# Nanobody design against a Rap1a immunity protein domain-containing protein

The target was the Rap1a immunity protein domain-containing protein from Methylocystis echinoides.

Target sequence: MVTRRRSSLAFALATALILCSGEAFSEDVFNGNRMYNLCTTGKSNPAVKSHATTYVSGVLNTLQLVQSSKSFPKLVCLPDGVTYEQAVDIFCKYLEQNPEQRSKNSAILIVASLARAFPCPN

Starting nanobody, numbered sequentially along the chain: QVQLQESGGGLVQPGGSLRLSCAASGRIKEPLATSWFRQAPGKEREFVATALFDGTTTFYADSVQGRFTVSRDNAKNTVYLQMNSLKPEDTAVYYCAIFGADDGNYLFLYWGQGTQVTVSS

Predicted complex (target, then binder):
């Protein structure tokens, strides 16, 4: 009786852990499709546009930090005066023009779109 | 896990051509860029060229612009560096590096072991 209660409790705990892991699924599906939804909704909703801008700025700030290293390739070279809002507009246009790419990781698509717009010649 | 192997280096006369290959063993879930670097004896490693995952977006160092061409064969998961009009100054060990996302959501940078290119009379 006690042994079966422990087994039942172990199954209940395992189920609860799986459900908690399931609540992190938004990170697992955070791809260009989700970002494209932010792009389209953000055209009429400034809070959604601000959310998209915050995400894009986080990716670009991190890229700028790591590509200052000699051991990391320079992929994006932003000219003076480029704003994060401009960067978001470029990224959203890329997603609109490349629907076949939307299933890729959002950070990958942000870097790829801005590398095309602002390449590093040297 | 993922290992990169360069090939195609060797000895060539000035004005000659070589084609380097960079092949990955294993799966790279979401490749973003393959970059070529080179290091001459007694010098720091320098950037040569990059190809993005789309196969059409490329960047080149000024010293190789117009002479080197990077390309990608997605079916073979292989990136190539075509080196034309080679000069003695191109003598170096050439390395490929692949930047991308692995099976998780994290970005990784993988390096090859290098292949020697020698341009000499």

All structures and outcomes below came from computation, and none was measured in an experiment.

## Trial 1

The triple mutant p.Glu30Val/p.Thr57Asp/p.Asn105Ile came out far behind the starting design in the prediction. In the binder's CDR1, Glu30 had rested against target Lys104 and Asn105 and hydrogen-bonded to the latter's backbone, a bond that valine's side chain cannot make. Binder Thr57 in CDR2 had leaned on target Arg116, while the binder's own Asn105 in CDR3 was peripheral. The variant had no reliable binding mode, so the loss could not be traced to one mutation.

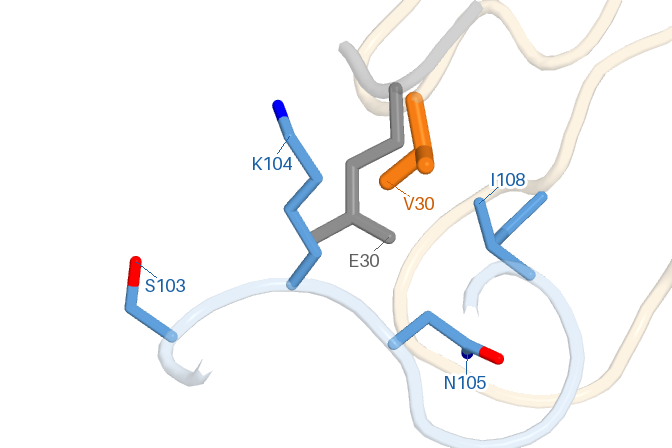
p.Glu30Val overlaid on the earlier pose near target Lys104 and Asn105, with the old side chain gray, the new one orange and target residues blue. Dashes in these pictures mark polar contacts in a single prediction; the text counts only contacts that most of the models share.

## Trial 2

p.Leu32Asn/p.Leu52Phe underperformed the starting design badly in silico and could not be placed with confidence. Binder Leu32 in CDR1 had covered a hydrophobic patch of target helix formed by Ile108, Val111 and Ala112, probably a poor setting for polar asparagine. In CDR2, Leu52 had only grazed target Ala112, Ala115 and Arg116, and a phenyl ring may have been too bulky there.

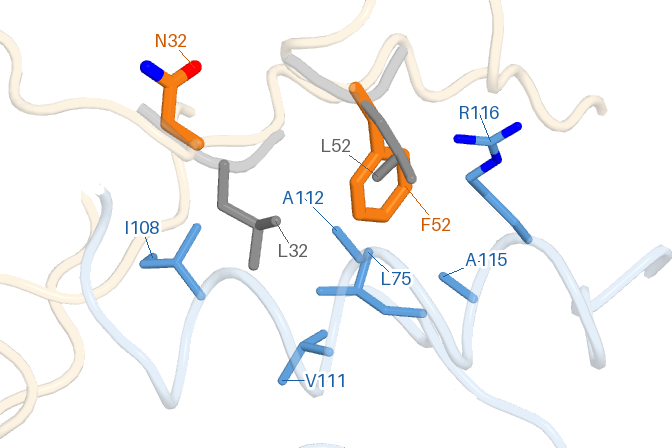
p.Leu32Asn/p.Leu52Phe on the earlier pose, with target Ile108, Val111, Ala112 and Arg116.

## Trial 3

With p.Glu30Pro/p.Phe99Tyr, the prediction fell far behind the starting design and gave no dependable complex. Proline removed the binder side chain that had hydrogen-bonded to target Asn105, and it also constrains the backbone. Binder Phe99 in CDR3 had sat against Phe72 and Leu75 in a target loop, where tyrosine's hydroxyl might have been buried without a partner.

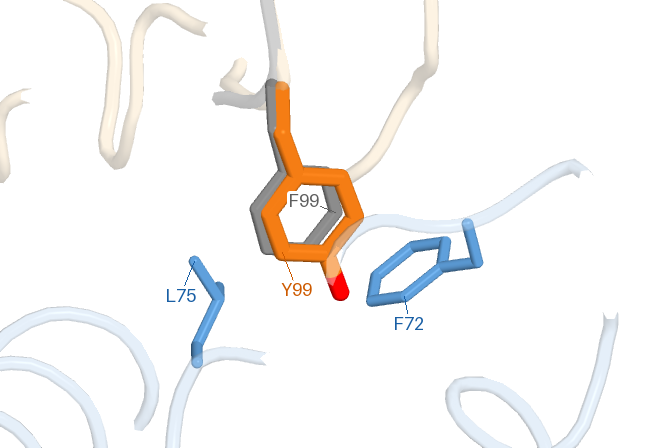
p.Phe99Tyr superposed on the earlier pose beside target Phe72 and Leu75.

## Trial 4

p.Phe53Gln/p.Thr57Gln/p.Asn105Lys underperformed the starting design by a wide margin in silico. Binder Phe53 in CDR2 had spread across target Gln101, Lys104, Ile108 and Ala112, and glutamine offers no comparable flat, nonpolar face. The other mutations replaced the threonine touching target Arg116 and added a positive charge to CDR3. Losing the ring was a plausible cause, but the variant's placement was too uncertain to confirm it.

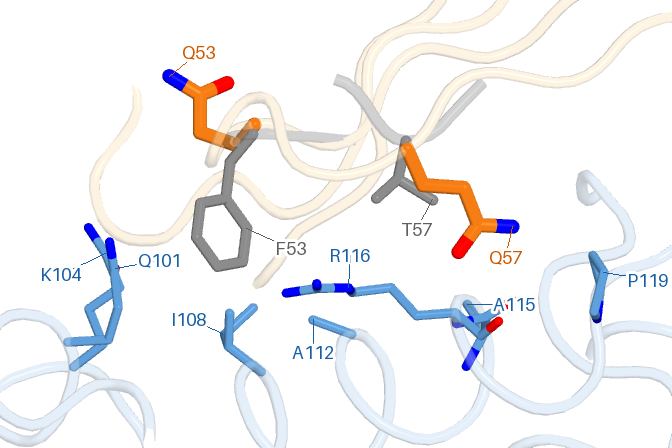
p.Phe53Gln/p.Thr57Gln overlaid on the earlier pose, with target Gln101, Lys104, Ile108, Ala112 and Arg116.

## Trial 5

The CDR1 pair p.Glu30Ala/p.Leu32Ile came out well behind in the prediction, with no trustworthy pose, so the starting design remained the running best. Alanine gave up the binder's hydrogen bond to target Asn105. Isoleucine kept position 32 hydrophobic, but it branches closer to the backbone than leucine and may have fitted less well against target Ile108, Val111 and Ala112.

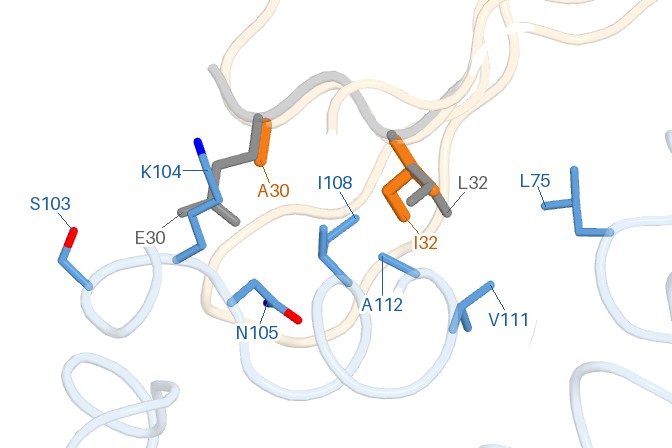
p.Glu30Ala/p.Leu32Ile on the earlier pose, near target Lys104, Asn105, Ile108 and Val111.

## Trial 6

p.Thr56Val/p.Ala101Leu/p.Leu107Phe outperformed the starting design by a large margin in silico and became the running best. In the binder's CDR3, Ala101 and Leu107 had only brushed target Ile108. Now Leu101 reached target Asn105, and Phe107 lay against target Ala107 and Ile108. Val56 in CDR2, like the threonine before it, made no lasting contact.

The larger CDR3 side chains probably filled space along the helix, though none of the mutations was tested alone. The gain came even as binder Asp54 lost its salt bridge to target Arg116 and binder Phe99 left target Leu75.

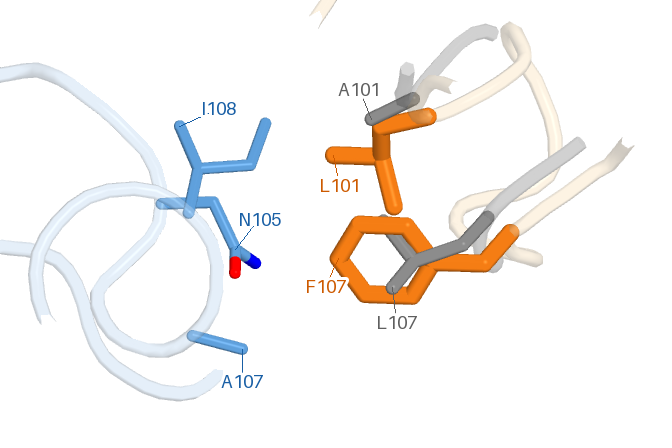
p.Ala101Leu/p.Leu107Phe with target Asn105, Ala107 and Ile108.

## Trial 7

Adding p.Glu30Asp/p.Ala33Phe put the design ahead of the running best in the prediction, and both CDR1 mutations were carried forward. The shorter Asp30 kept the hydrogen bond to the backbone of target Asn105 and formed a salt bridge with target Lys104. Binder Ala33 had scarcely reached target Leu75, whereas Phe33 nestled against Phe72, Pro73 and Leu75, a nonpolar loop surface well suited to a ring. Elsewhere, binder Phe47 met target Pro73 and binder Phe59 met target Ala115, while binder Phe107 slipped off target Ala107. Either mutation, or both, could have supplied the gain.

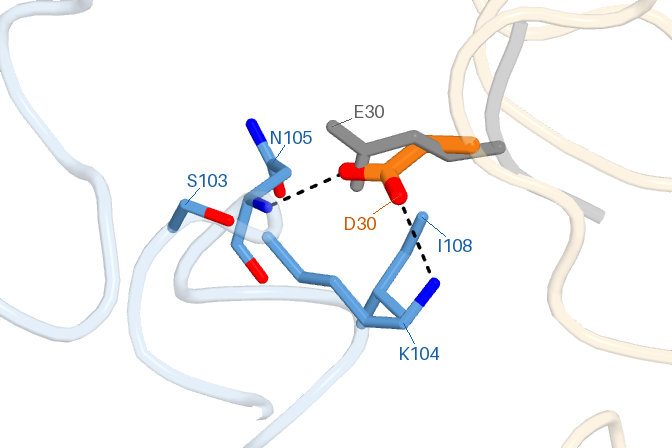
p.Glu30Asp beside target Ser103, Lys104, Asn105 and Ile108.

## Trial 8

p.Asp30Asn/p.Leu32Tyr/p.Leu52Ile substantially underperformed the running best in silico. Neutral Asn30 held no stable contact, giving up both the salt bridge to target Lys104 and the hydrogen bond to target Asn105. Binder Tyr32 kept target Ile108 but lost Val111, while Ile52 touched target Ala112 as leucine had. Binder Phe33 moved from target Phe72 and Pro73 to Val111, and binder Phe53 picked up target Leu109. The lost charge and bulkier tyrosine may together have unseated CDR1.

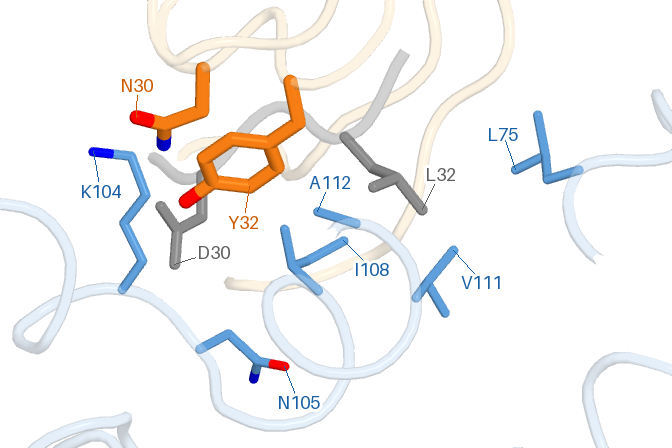
p.Asp30Asn/p.Leu32Tyr with target Lys104, Asn105, Ile108 and Val111.

## Trial 9

The prediction left p.Ser35Lys/p.Phe107Val far behind the running best, without a credible binding mode. Binder Ser35 in CDR1 had lain at the edge of target Pro73, and lysine brought a long, charged chain toward that largely nonpolar loop. In CDR3, valine was probably too short to replace Phe107 against target Ile108.

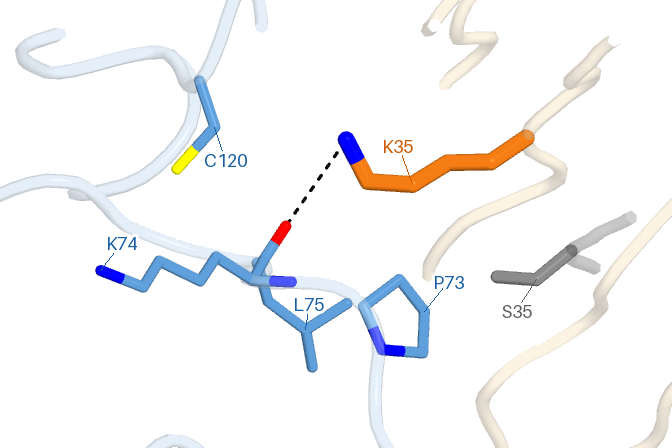
p.Ser35Lys near target Pro73, Lys74, Leu75 and Cys120.

## Trial 10

In silico, p.Phe107Asn/p.Leu109Ile underperformed the running best heavily, and its position on the target was unresolved. Asparagine put a small polar group where the binder's ring had covered target Ile108. The change at CDR3 position 109 was conservative and affected a residue that by then only skimmed target Ser71. That made the loss of Phe107 the likelier cause, although it was not isolated.

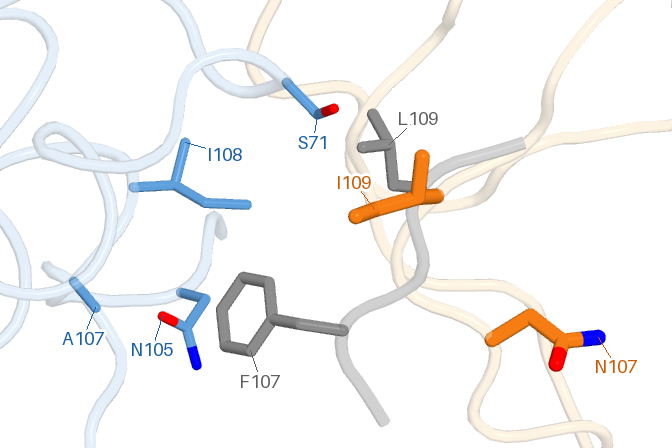
p.Phe107Asn/p.Leu109Ile overlaid on the earlier pose, with target Ser71, Ala107 and Ile108.

## Trial 11

p.Phe33Trp/p.Phe59Val came out a long way behind the running best in the prediction. Binder Trp33 retained the contacts with target Phe72, Pro73 and Leu75. In CDR2, however, Phe59 had spanned target Leu75, Ala115 and Pro119, and the smaller valine merely grazed Lys74. Binder Phe37 also lost target Phe72 and binder Thr57 lost target Arg116, though binder Leu52 gained target Leu75. The contacts pointed mainly to the missing ring at 59, without clearing tryptophan.

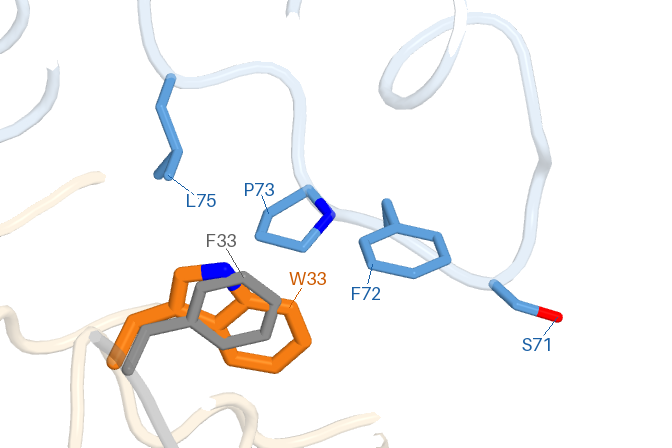
p.Phe33Trp against target Ser71, Phe72, Pro73 and Leu75.

## Trial 12

The double reversion p.Phe33Ala/p.Leu101Ala greatly underperformed the running best in silico. Binder Ala33 abandoned target Phe72 and Pro73 and hardly reached Leu75, while binder Ala101 touched target Ile108 in place of Asn105. Binder Phe47 lost target Pro73, and binder Asp30 lost its salt bridge to target Lys104, shifting toward Asn105. Binder Leu32 and Phe99 regained target Ala112 and Leu75, respectively, but this did not compensate. The larger side chains thus appeared to matter as a pair, perhaps partly by holding their neighbors in place.

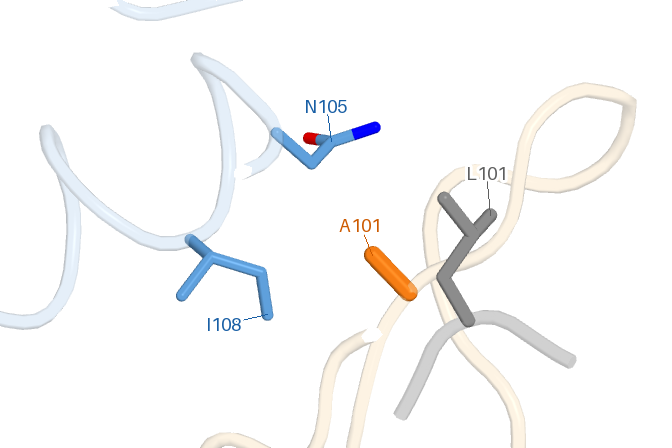
p.Leu101Ala beside target Asn105 and Ile108.

## Trial 13

p.Asp54Asn/p.Leu109Glu finished far behind the running best in the prediction and yielded no convincing pose. Binder Asp54 in CDR2 and Leu109 in CDR3 had only faint contact with target Arg116 and Ser71, respectively, so direct contacts did not explain the drop. Removing a negative charge near the arginine, or adding one near the nonpolar target loop, may have contributed.

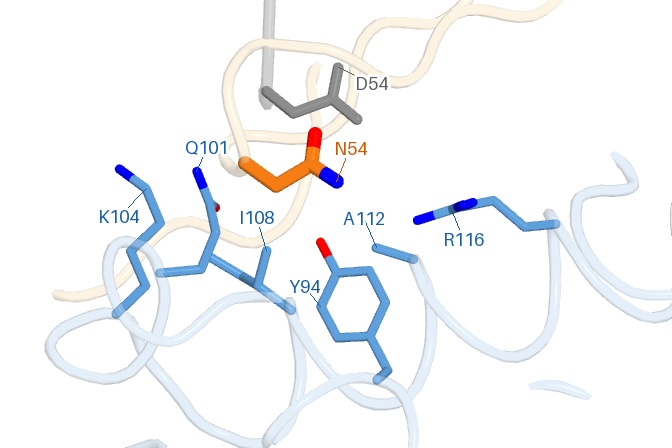
p.Asp54Asn with target Gln101, Lys104, Ala112 and Arg116.

## Trial 14

Though it kept both positions aromatic, p.Phe33Tyr/p.Phe53Trp underperformed the running best severely in silico. Binder Phe33 had fitted against target Phe72, Pro73 and Leu75, and binder Phe53 against target Lys104, Ile108 and Ala112. Each replacement added bulk and a polar group, which at least one site may not have accommodated. The modelled complex was too uncertain to say which.

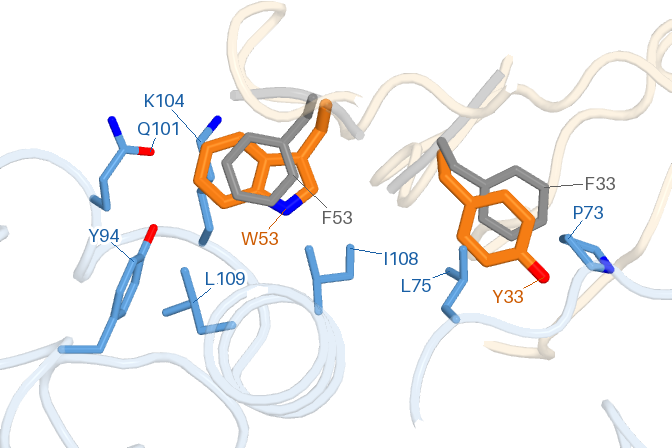
p.Phe33Tyr/p.Phe53Trp among target Pro73, Leu75, Lys104 and Ile108.

## Trial 15

p.Pro31Ile/p.Gly104Ser came out ahead in the prediction and was adopted as the running best. Binder Ile31 in CDR1 only brushed target Ile108, as proline had, and neither glycine nor serine at CDR3 position 104 made steady contact. The visible change was that binder Phe107 regained target Ala107. Replacing proline and glycine alters backbone flexibility, so the loops may have settled better, but the contacts offered little explanation.

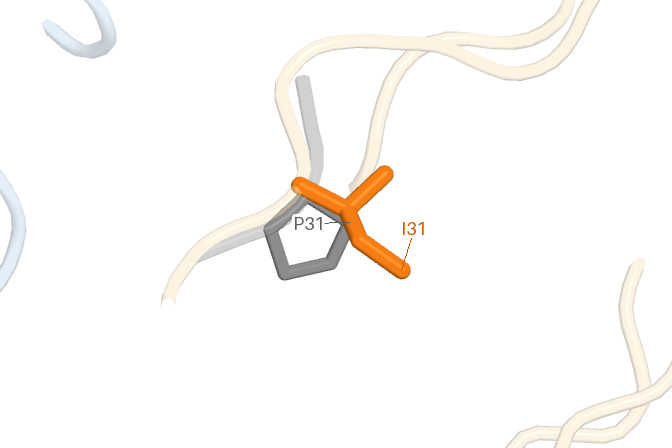
p.Pro31Ile, with no target residue near enough to be drawn.

## Trial 16

p.Leu52Met/p.Phe53Gln/p.Leu109Thr underperformed the running best by a wide margin in silico and had no reliable placement. Flexible methionine replaced the binder leucine on target Ala112, and threonine replaced the one skimming target Ser71 and Phe72. As in trial 4, glutamine removed the binder's Phe53 ring from target Lys104, Ile108 and Ala112, which again suggested, without proving, that the ring mattered.

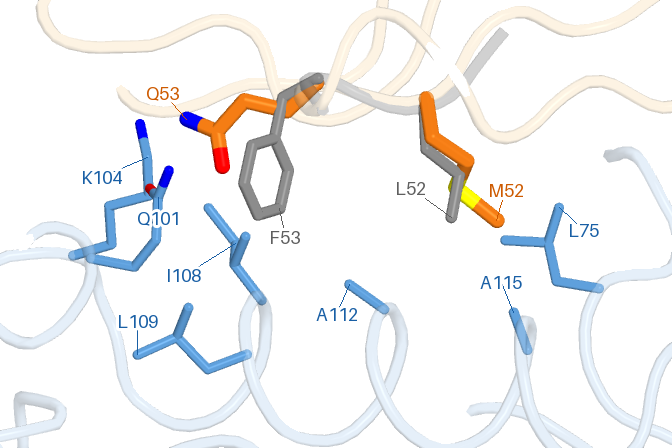
p.Leu52Met/p.Phe53Gln superposed on the earlier pose, with target Lys104, Ile108, Ala112 and Ala115.

## The final design

The best design overall came from trial 15 and carried p.Glu30Asp/p.Pro31Ile/p.Ala33Phe/p.Thr56Val/p.Ala101Leu/p.Gly104Ser/p.Leu107Phe. It came out far ahead of the start in the prediction, with a confidently modelled interface.

Final sequence: QVQLQESGGGLVQPGGSLRLSCAASGRIKDILFTSWFRQAPGKEREFVATALFDGVTTFYADSVQGRFTVSRDNAKNTVYLQMNSLKPEDTAVYYCAIFGLDDSNYFFLYWGQGTQVTVSS

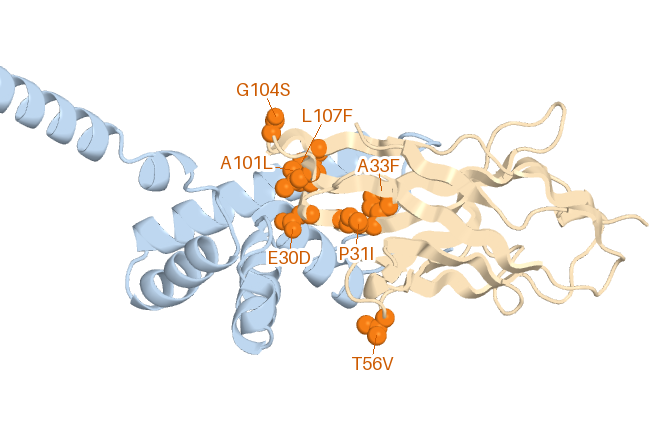
The whole final complex, with the target pale blue, the binder pale orange and side chains that differ from the start as orange spheres.

## What the target wanted from a binder

The predictions favored hydrophobic coverage of two target surfaces. On the helix from Ala107 to Ala115, they favored binder Leu32, Leu52, Phe53 and Phe107, with Leu101 beside target Asn105. On the loop bearing Phe72, Pro73 and Leu75, they favored binder Phe33 and Phe99, backed by framework Phe37 and Phe47. Binder Phe59 bridged the two surfaces.

At the rim, the predictions favored an acidic residue at binder position 30, hydrogen-bonded to the backbone of target Asn105. Aspartate's salt bridge to target Lys104 was absent from the final model, so it seemed less dependable. Framework polar contacts, untested by mutation, included binder Glu44 with target Lys70, binder Arg45 with target Ser71, and binder Tyr60 and Gln65 with target Asn122.

The predictions disfavored variants that removed the acid at binder position 30, replaced Leu32, shrank the phenylalanines at 33, 53, 59 or 107, or introduced tyrosine or tryptophan at 33, 53 or 99. Because every trial combined mutations, these preferences were inferred from groups of changes. The computed gains came from designs that kept the existing hydrophobic anchors, enlarged nonpolar side chains that fell just short of the target, and adjusted the neighboring loop residues.